Side-chain replacements in a minibinder against a RepB-like DNA primase domain-containing protein

The target is a bacterial RepB-like DNA primase domain-containing protein, or possibly one domain of it: MDDRGFFLTLQAIRKQLAAMPCELYLVRLIHYQTRKAFPGERLWTAQQLGSAATVRFLRARNREGCDVYLQPFLGDQNAGYILLDLDRAEPEVIAAMRARGHDPCVVLQTSPGRRLQAWIRLSIAPLEPAVATAASQLLASAYGGDPASTDWRHLGRLAGFTNQKPARRTHAGYAPWVKVIETTPGLAPQAQALLRSARAWASSRQFPNTTLQPSAPVALAASVAMEIYQDCMQRWHIRDRFPHPDWSIVDLWVARRLLSQRWTPAQVHEILRLASPQFPRRHGNPDDYLRRTVAHAAFPYPRPPVCAAHAPASSRREDATTRSNSTGGRYPSAECSRFWL

The starting design is a 93-residue minibinder: SVLAEFLRLLRDSPDADSPEFEENVERLIAGYNYFKGYIDELRGDDPDVDKSPEGIRNRELQFIYMALDQIELEDPGVDLSEFEKKFDELRRQ

Here is the predicted structure of the unmutated complex.
């Protein structure tokens, strides 16, 4: 049992890493119950990660309840790999990805019930975080990936270990194995087209925080600021819907609404300073927090790019049907949207 | 994730395949990630943030609500009645 399980884990690791080569891999161990990472930074080469000592260490932590995660690592940039987390994959989604030139280099089954993770290599050269995030969002939109798992450095599961989440246990009570389903090393054939769309979208989403300006002083009574903030909370039923809200999220929301009602950024800054509950909370630089929040709230909300991830530039088979702009819905775009979940 | 659960609920809506509904779903996803991205950058790896399942769910519901509110702010005539109905179902879970 020990020798066979160890061998199978080792073979699964080697298969995954060979299909997604990288100089270094970051490995994280996260306990299913505490949600805390096991201490220490684990940056390994493929040879180190596939060593007997490392595999024994990881298997021991996995048996103690830690899920084992992996990321191709390149410091503060993306190594060219995008994770697509398909927690309820549609049938044939992998075939659809290949048909559109977004071939995964690795497909893992993370638990029974069509729960897959796909890695797609878009570049040999490093990608900027914003570009990698945009590409991940485009792929998730196109293929029904988890849109909350689209950040540029998201961790995927390492094959050859058990999925420790209690909701994934079989009816027999054991934790399922994370398995390599398919490998196809190399760049996705339509990587460049996707990256062009991702770069365009990333550029349109730049936040104003890079051009922050000092707020001018505003004389505003604390009682007036409190009344304004409380009216916002009442008008949008925040306390009724969120008994214990995250106040940084509420502050951003209030700032956007007040700016839309033509309050100036300086007035909004002062309203938040005087009226945000428990302010300054844990903000080490309260003035910087307020400035960034108001600047972000003032930035125009970017529109998502249209369906660029759904079509290879020149090789896509065209449907004869044409989508109507009418509001009647006579010609639904079912083929285009079936993968947004 | 809570957003993925919400999107599954929305898929059962009567007009889920209409172009307008699909556009609003895309706007919802964009808004969720827009607000979440800023808040995540603001707080980074703060060890004092509550990472319990309840804390995570609470914040994710807030991002969904903000994204819906943003759609109405940009388009006051939009019909989000199915989105609001499904959000209330999600929140009660």
């Amino acid at each position: 049992m020990d020798d066979r399980g160890f061998f199978l884990t080792l073979q699964a690791i080697r298969k995954q890493l060979a299909a997604m080569p990288c100089e270094l891999y970051l490995v994280r161990l996260i306990h299913y119950q505490t949600r805390k990472a096991f201490p220490g930074e684990r940056l390994w080469t493929a040879q180190q990660l596939g060593s007997a000592a490392t595999v024994r260490f990881l298997r021991a932590r996995n048996r103690e309840g830690c899920d084992v995660y992996l990321q191709p690592f390149l410091g503060d940039q993306n190594a060219g790999y995008i994770l697509l987390d398909l927690d309820r994959a549609e049938p044939e989604v992998i075939a659809a990805m290949r048909a559109r030139g977004h071939d995964p280099c690795v497909v893992l089954q993370t638990s029974p019930g069509r729960r897959l993770q796909a890695w797609i290599r878009l570049s040999i050269a490093p990608l900027e975080p914003a570009v990698a995030t945009a590409a991940s969002q485009l792929l998730a939109s196109a293929y029904g990936g988890d849109p909350a798992s689209t950040d540029w450095r998201h961790l995927g599961r390492l094959a050859g270990f058990t999925n420790q989440k209690p909701a994934r246990r079989t009816h027999a009570g054991y934790a399922p194995w994370v398995k390599v389903i398919e490998t196809t090393p190399g760049l996705a054939p339509q990587a460049q087209a996707l990256l062009r769309s991702a770069r365009a979208w990333a550029s349109s989403r730049q936040f104003p925080n890079t051009t922050l300006q000092p707020s001018a002083p505003v004389a505003l009574a604390a009682s007036v600021a409190m009344e304004i903030y409380q009216d916002c909370m009442q008008r949008w039923h925040i306390r009724d819907r969120f008994p214990h809200p995250d106040w940084s999220i509420v502050d951003l929301w209030v700032a956007r609404r007040l700016l839309s009602q033509r309050w100036t950024p300086a007035q909004v800054h002062e309203i938040l300073r005087l009226a945000s509950p428990q302010f300054p909370r844990r903000h080490g630089n309260p003035d910087d927090y307020l400035r960034r929040t108001v600047a972000h709230a003032a930035f125009p909300y970017p529109r998502p790019p249209v369906c660029a991830a759904h079509a290879p530039a020149s090789s896509r088979r065209e449907d004869a049907t044409t989508r109507s702009n009418s509001t009647g819905g006579r010609y639904p775009s079912a083929e285009c949207s079936r993968f947004w979940l | 994730s809570v957003l993925a659960e919400f999107l599954r609920l929305l898929r059962d809506s009567p007009d889920a395949d209409s172009p307008e509904f699909e556009e609003n779903v895309e706007r919802l996803i964009a808004g969720y990630n827009y607000f979440k991205g800023y808040i995540d950058e603001l707080r980074g790896d703060d060890p004092d943030v509550d990472k319990s399942p309840e804390g995570i769910r609470n914040r994710e519901l807030q991002f969904i609500y903000m994204a819906l509110d943003q759609i109405e702010l940009e388009d006051p005539g939009v019909d989000l009645s199915e989105f609001e109905k499904k959000f209330d179902e999600l929140r009660r879970q």

The binder's second and third helices lie against a largely helical site. There the target offers hydrophobic side chains (Trp236, Phe242, Ile249, Leu252, Trp253) among arginines (Arg235, Arg241, Arg256, Arg257). The binder's first helix reaches target loops around Arg88 and Asp146. All structures and outcomes here are computed predictions, untested by experiment.

Replacements are always in the binder. Each step is made on, and compared with, the best design so far, called the reference.

Q: Binder Arg8, in the first helix, rests against the like-charged target Arg88. What is the call on R8Q: keep, cut or indifferent?

A: Indifferent; predicted binding is flat. The binder shifts, and Gln8 only grazes target Leu341. The neighboring positive charges apparently cost little, and Arg8 stays.

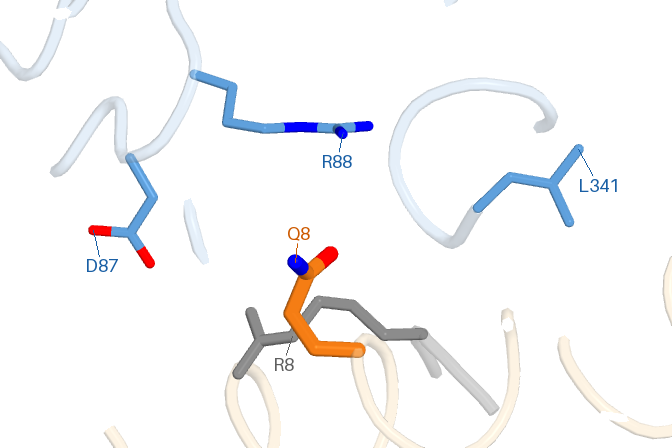
R8Q is shown with the old side chain in gray, the new one in orange, and target Asp87, Arg88 and Leu341 in blue. Throughout, dashed lines are the polar contacts of just the one model drawn; the discussion ignores those that don't recur across predictions.

Q: In the binder's second helix, the Gly31 backbone hydrogen-bonds to target Tyr301, and Asn33 brushes the target around Pro147. Is binding better with G31I and N33H?

A: No, it is predicted to be about the same. In a shifted pose, Ile31 lies against target Tyr301, while His33 touches target Pro147 and bonds to its backbone. The new contacts may merely offset the lost bond, and neither replacement is kept.

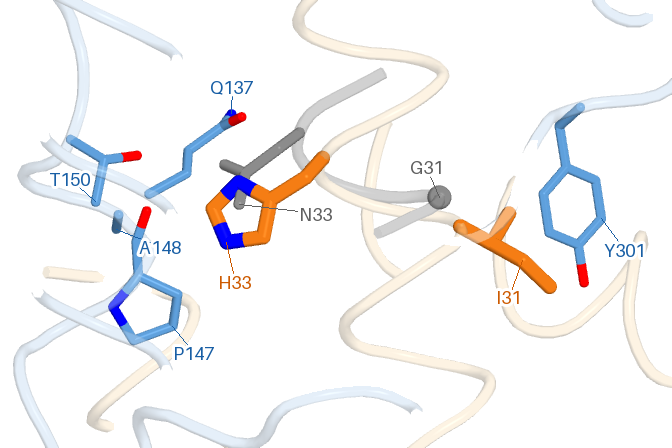
G31I and N33H appear with target Gln137, Pro147, Ala148, Thr150 and Tyr301.

Q: Binder Glu20 has no stable partner on the target. Gln62, in the third helix, nestles among target Phe242, Pro245, Asp246 and Ile249, bonding to the Asp246 backbone. Could E20S and Q62M cost the binder some grip?

A: No, the modelled grip stays as before. Ser20 also lacks a partner, and Met62 keeps the same neighbors without the hydrogen bond as the pose shifts. Filling this space may matter more than bonding within it. The reference is unchanged.

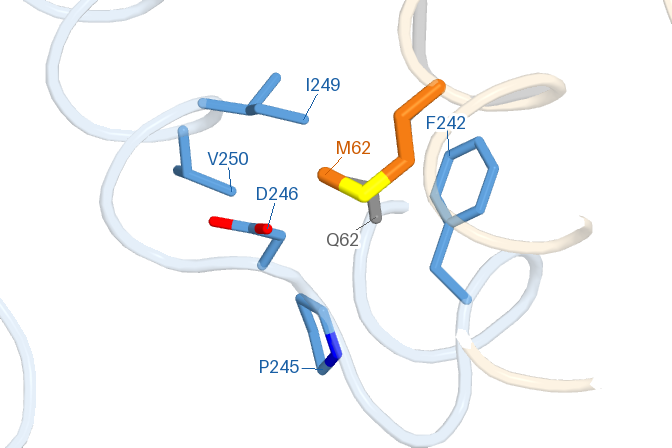
Q62M sits among target Phe242, Pro245, Asp246, Ile249 and Val250.

Q: Binder Ala4, in the first helix, skims target Asp146. Tyr65, in the third, touches target Arg241, Phe242 and Trp253 and hydrogen-bonds to Arg241 and the Trp236 backbone. With A4R and Y65L, would the binder hold on more firmly?

A: Yes, it is predicted to hold more firmly, and both enter the reference. Arg4 forms salt bridges with target Asp85, Asp87 and Asp146. Leu65 fits against target Trp236, Phe242 and Trp253, and binder Leu68 and Asp69 now reach Trp236 too. Arginine plausibly suits the acidic loops, and the smaller leucine may let its helix settle against the aromatic patch, but this step cannot divide the credit.

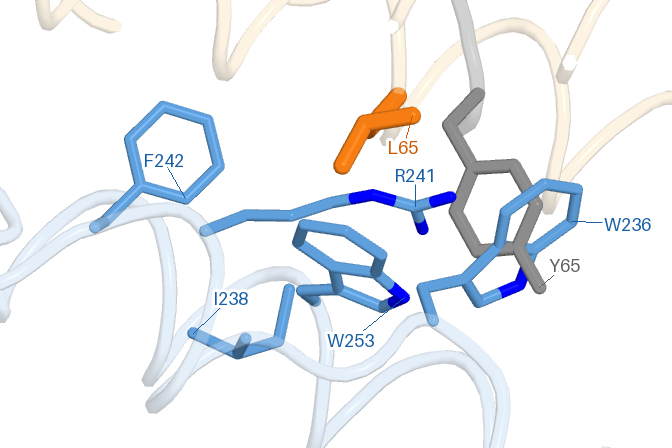
Y65L is shown with target Trp236, Ile238, Arg241, Phe242 and Trp253.

Q: Binder Leu7, in the first helix, leans on target Trp340, and the binder's loop residue Pro47 just reaches target Arg282. Are L7Y and P47D a keep, a cut or indifferent?

A: Indifferent; computed binding is level, so the reference stands. The pose moves, Tyr7 finds no lasting contact, and Asp47 meets target His283. The leucine's contact seems dispensable.

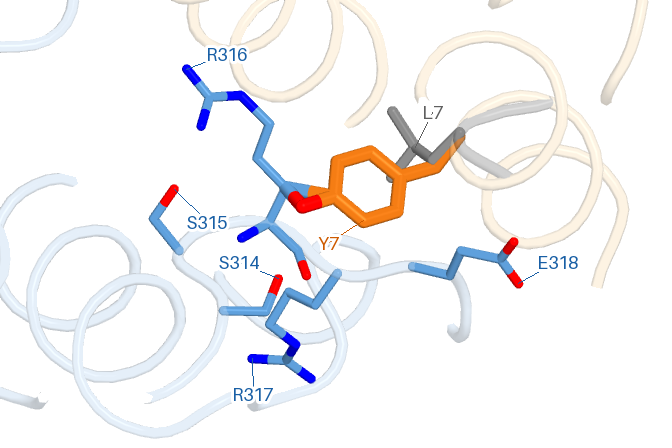
L7Y is shown near target Ser314 through Glu318, with the old binder overlaid on the new pose.

Q: Binder Glu26, in the second helix, grazes target Phe339, while binder Glu54 makes no consistent contact. Does the binder bind better with E26R and E54Q?

A: No, the prediction is about the same, and neither is kept. Arg26 lies against target Phe339 and hydrogen-bonds to target His310, while Gln54 remains free. Extra contacts away from the central site appear to add little.

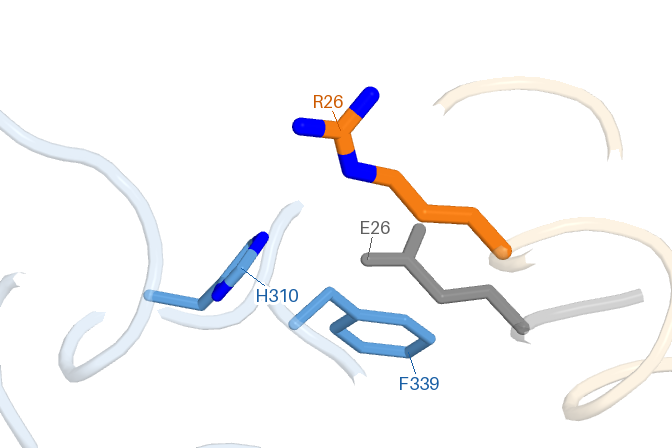
E26R appears beside target His310 and Phe339.

Q: Binder Arg11, in the first helix, touches target Trp340, and Leu61, in the third, touches target Phe242. Could R11E and L61F loosen the grip?

A: No, the expected grip is unchanged, as is the reference. Glu11 forms a salt bridge with target Arg88, and Phe61 keeps the leucine's partner. The larger ring may simply do the same job; the contacts do not explain why the new bridge brings no gain.

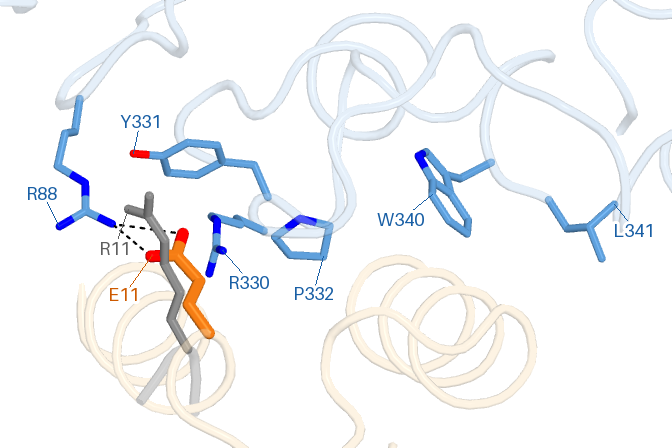
R11E is shown with target residues including Arg88, Trp340 and Leu341.

Q: Binder Glu26 lightly touches target Phe339, and Asn58, in the third helix, hydrogen-bonds to the backbone of target His244. Would a binder carrying E26L and N58L hold on more firmly?

A: No, it is predicted to fare far worse, and both are dropped. The variant cannot be placed on the target with confidence, so its contacts are unknown. Leucine's side chain cannot make the asparagine's bond, and position 26 tolerates arginine, which makes N58L the likelier cause, though it is not tested alone.

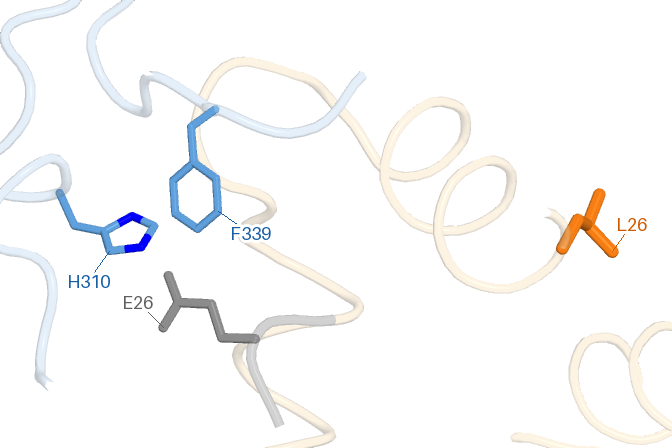
E26L is shown near target His310 and Phe339, with the variant overlaid on the reference pose.

Q: Binder Glu72, in the third helix, forms salt bridges with target Arg235 and Arg257. What is the call on E72K: keep, cut or indifferent?

A: Cut; predicted binding worsens sharply. Lys72 has no stable contact, and binder Leu68, Leu73 and Glu84 lose their contacts with target Trp236, Arg257 and Arg235, respectively. Reversing the charge probably turns attraction into repulsion and unsettles the nearby interface.

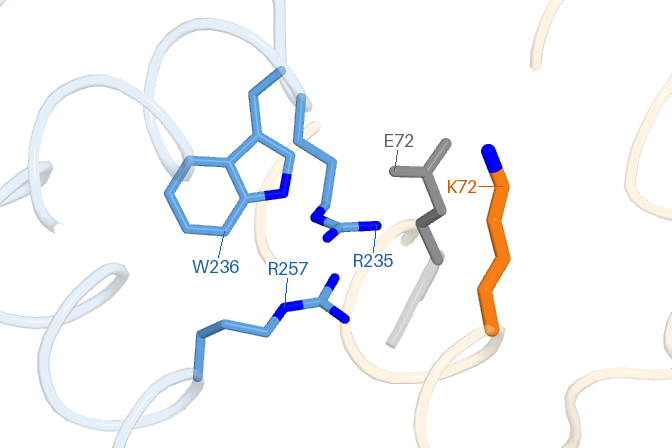
E72K appears with target Arg235, Trp236 and Arg257.

Q: Binder Asp69, in the third helix, touches and hydrogen-bonds to target Trp236 and Trp253 and forms a salt bridge with target Arg257. Is binding better with D69A?

A: Yes, it is predicted to be better, and Ala69 joins the reference. Alanine still touches both tryptophans. The pose adjusts, with binder Tyr34 gaining a hydrogen bond to target Arg256 and binder Leu65 leaving target Trp253. Stripping water from a carboxylate between large rings may cost more than its bonds repay, a penalty that a methyl group avoids.

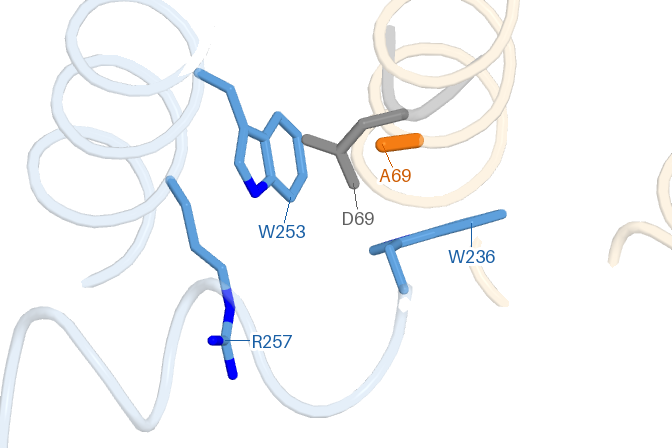
D69A is shown with target Trp236, Trp253 and Arg257.

Q: Ser1, at the binder's N-terminus, hydrogen-bonds to target Asp146. Could S1N cost some grip?

A: No, the modelled grip holds steady, and Ser1 stays. The binder shifts and Asn1 has no regular partner, suggesting that a bond at the chain's end is worth little.

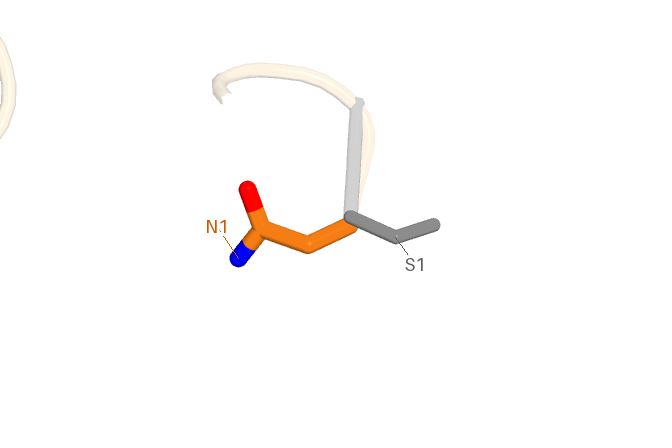
S1N is shown with the old binder overlaid on the new pose and no target residue near enough to draw.

Q: The binder's loop residues Asp17 and Ser52 brush target Ser324 and Arg35, respectively. With D17T and S52M, would the hold be firmer?

A: No, it is expected to be about as firm, and neither is kept. Neither new side chain settles on the target, although binder Glu23 gains a salt bridge with target Arg303. Both positions seem peripheral.

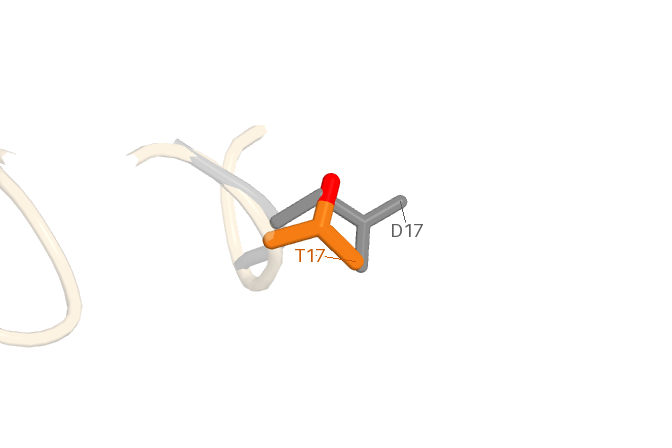
D17T is shown with the old binder overlaid on the new pose and no target residue within drawing range.

Q: Binder Glu84, in the fourth helix, pairs with target Arg235 and Arg241 and rests on target Trp236. Is E84D a keep, a cut or indifferent?

A: Indifferent; computed binding is flat, so Glu84 remains. The shorter Asp84 retains only the Arg241 bridge, while in the shifted pose binder Glu72 hydrogen-bonds to target Trp236. Preserving the negative charge may be enough here.

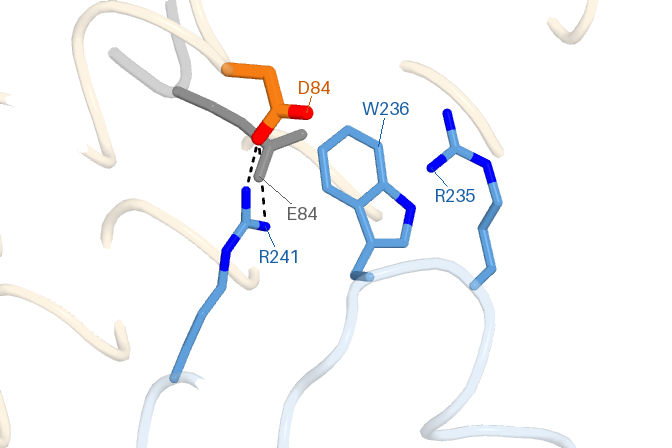
E84D appears with target Arg235, Trp236 and Arg241.

Q: Binder Asp40, in the second helix, sits near another negative charge, target Asp151. Does the binder bind better with D40I?

A: No, predicted binding is about the same, and the reference stands. Ile40 removes the charge but finds nothing lasting to touch, so the repulsion is probably mild.

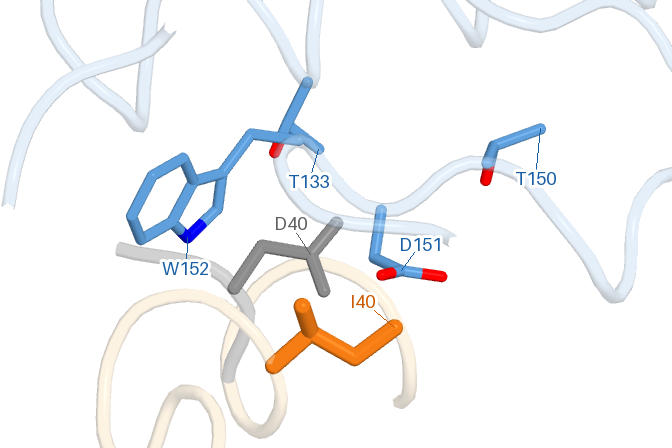
D40I is shown with target Thr133, Thr150, Asp151 and Trp152.

Q: Binder Arg4 now pairs with target Asp87 and bonds to the backbone of target Gly144. Leu42, in the binder's second helix, lies against target Tyr289. Could R4A and L42Y weaken the grip?

A: No, the predicted grip is much as before, and neither is adopted. In a shifted pose, Ala4 only skims target Asp146, and Tyr42 only skims target Arg292. Losing the arginine so cheaply hints that Y65L supplies most of their joint gain, unless Tyr42 compensates here.

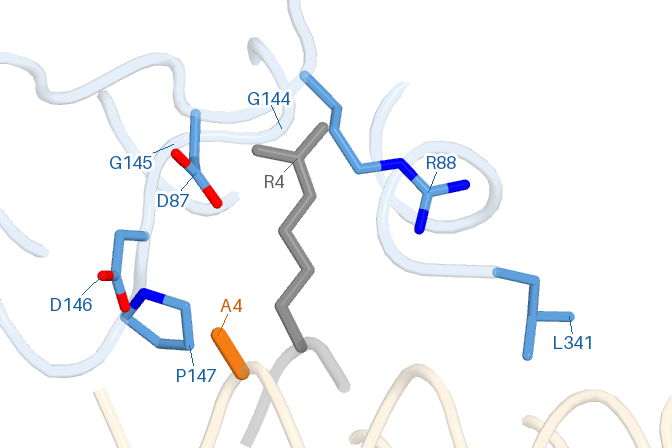
R4A appears with target Asp87, Arg88, Gly144 through Pro147, and Leu341.

Q: Binder Leu42 again starts against target Tyr289. With L42Y alone, would the binder hold on more firmly?

A: No, about as firmly in the prediction, so Leu42 stays. The pose shifts and Tyr42 rests on target Arg292, apparently trading one contact for another. This argues against compensation in the previous step and suggests that Arg4 is dispensable.

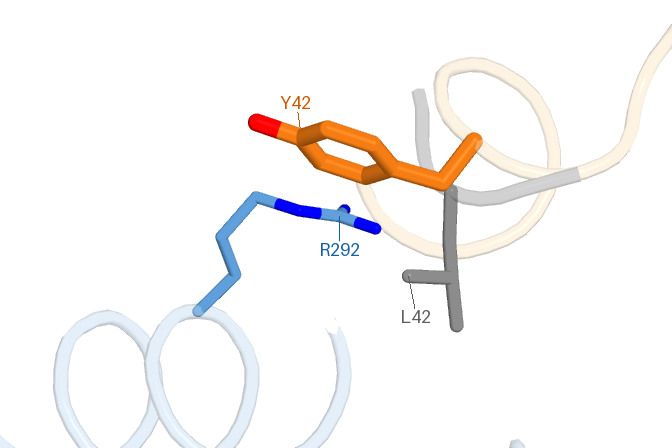
L42Y is shown beside target Arg292, with the old binder overlaid on the new pose.

The best design carries A4R, Y65L and D69A. It is predicted to bind far better than the start, and its interface is modelled with confidence: SVLREFLRLLRDSPDADSPEFEENVERLIAGYNYFKGYIDELRGDDPDVDKSPEGIRNRELQFILMALAQIELEDPGVDLSEFEKKFDELRRQ

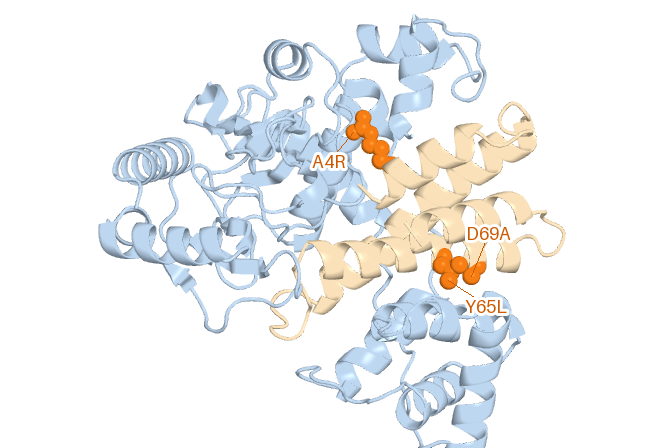
The final complex shows the target in pale blue and the binder in pale orange, with side chains that differ from the start as orange spheres.

The predictions favor a binder whose third helix presents compact, nonpolar side chains to target Trp236 and Trp253: alanine rather than aspartate at 69, and probably leucine rather than tyrosine at 65. Beside that patch they favor acids facing the target's arginines, above all binder Glu72, while position 84 accepts either acid. Binder Asn58 is best retained for its bond to the target backbone, though that evidence comes from a paired replacement. Near target Phe242, binder position 61 accepts leucine or phenylalanine, and 62 accepts glutamine or methionine. Binder Tyr34, Phe35, Tyr38 and Ile39 cover the surface around target Ile249 and Leu252, but no step tests them.

The predictions argue against a positive charge at binder position 72, a carboxylate between the target's tryptophans, and leucines at binder positions 26 and 58 together. They show little reward for the replacements tried in the binder's loops, or for relieving like charges at the edge of the site.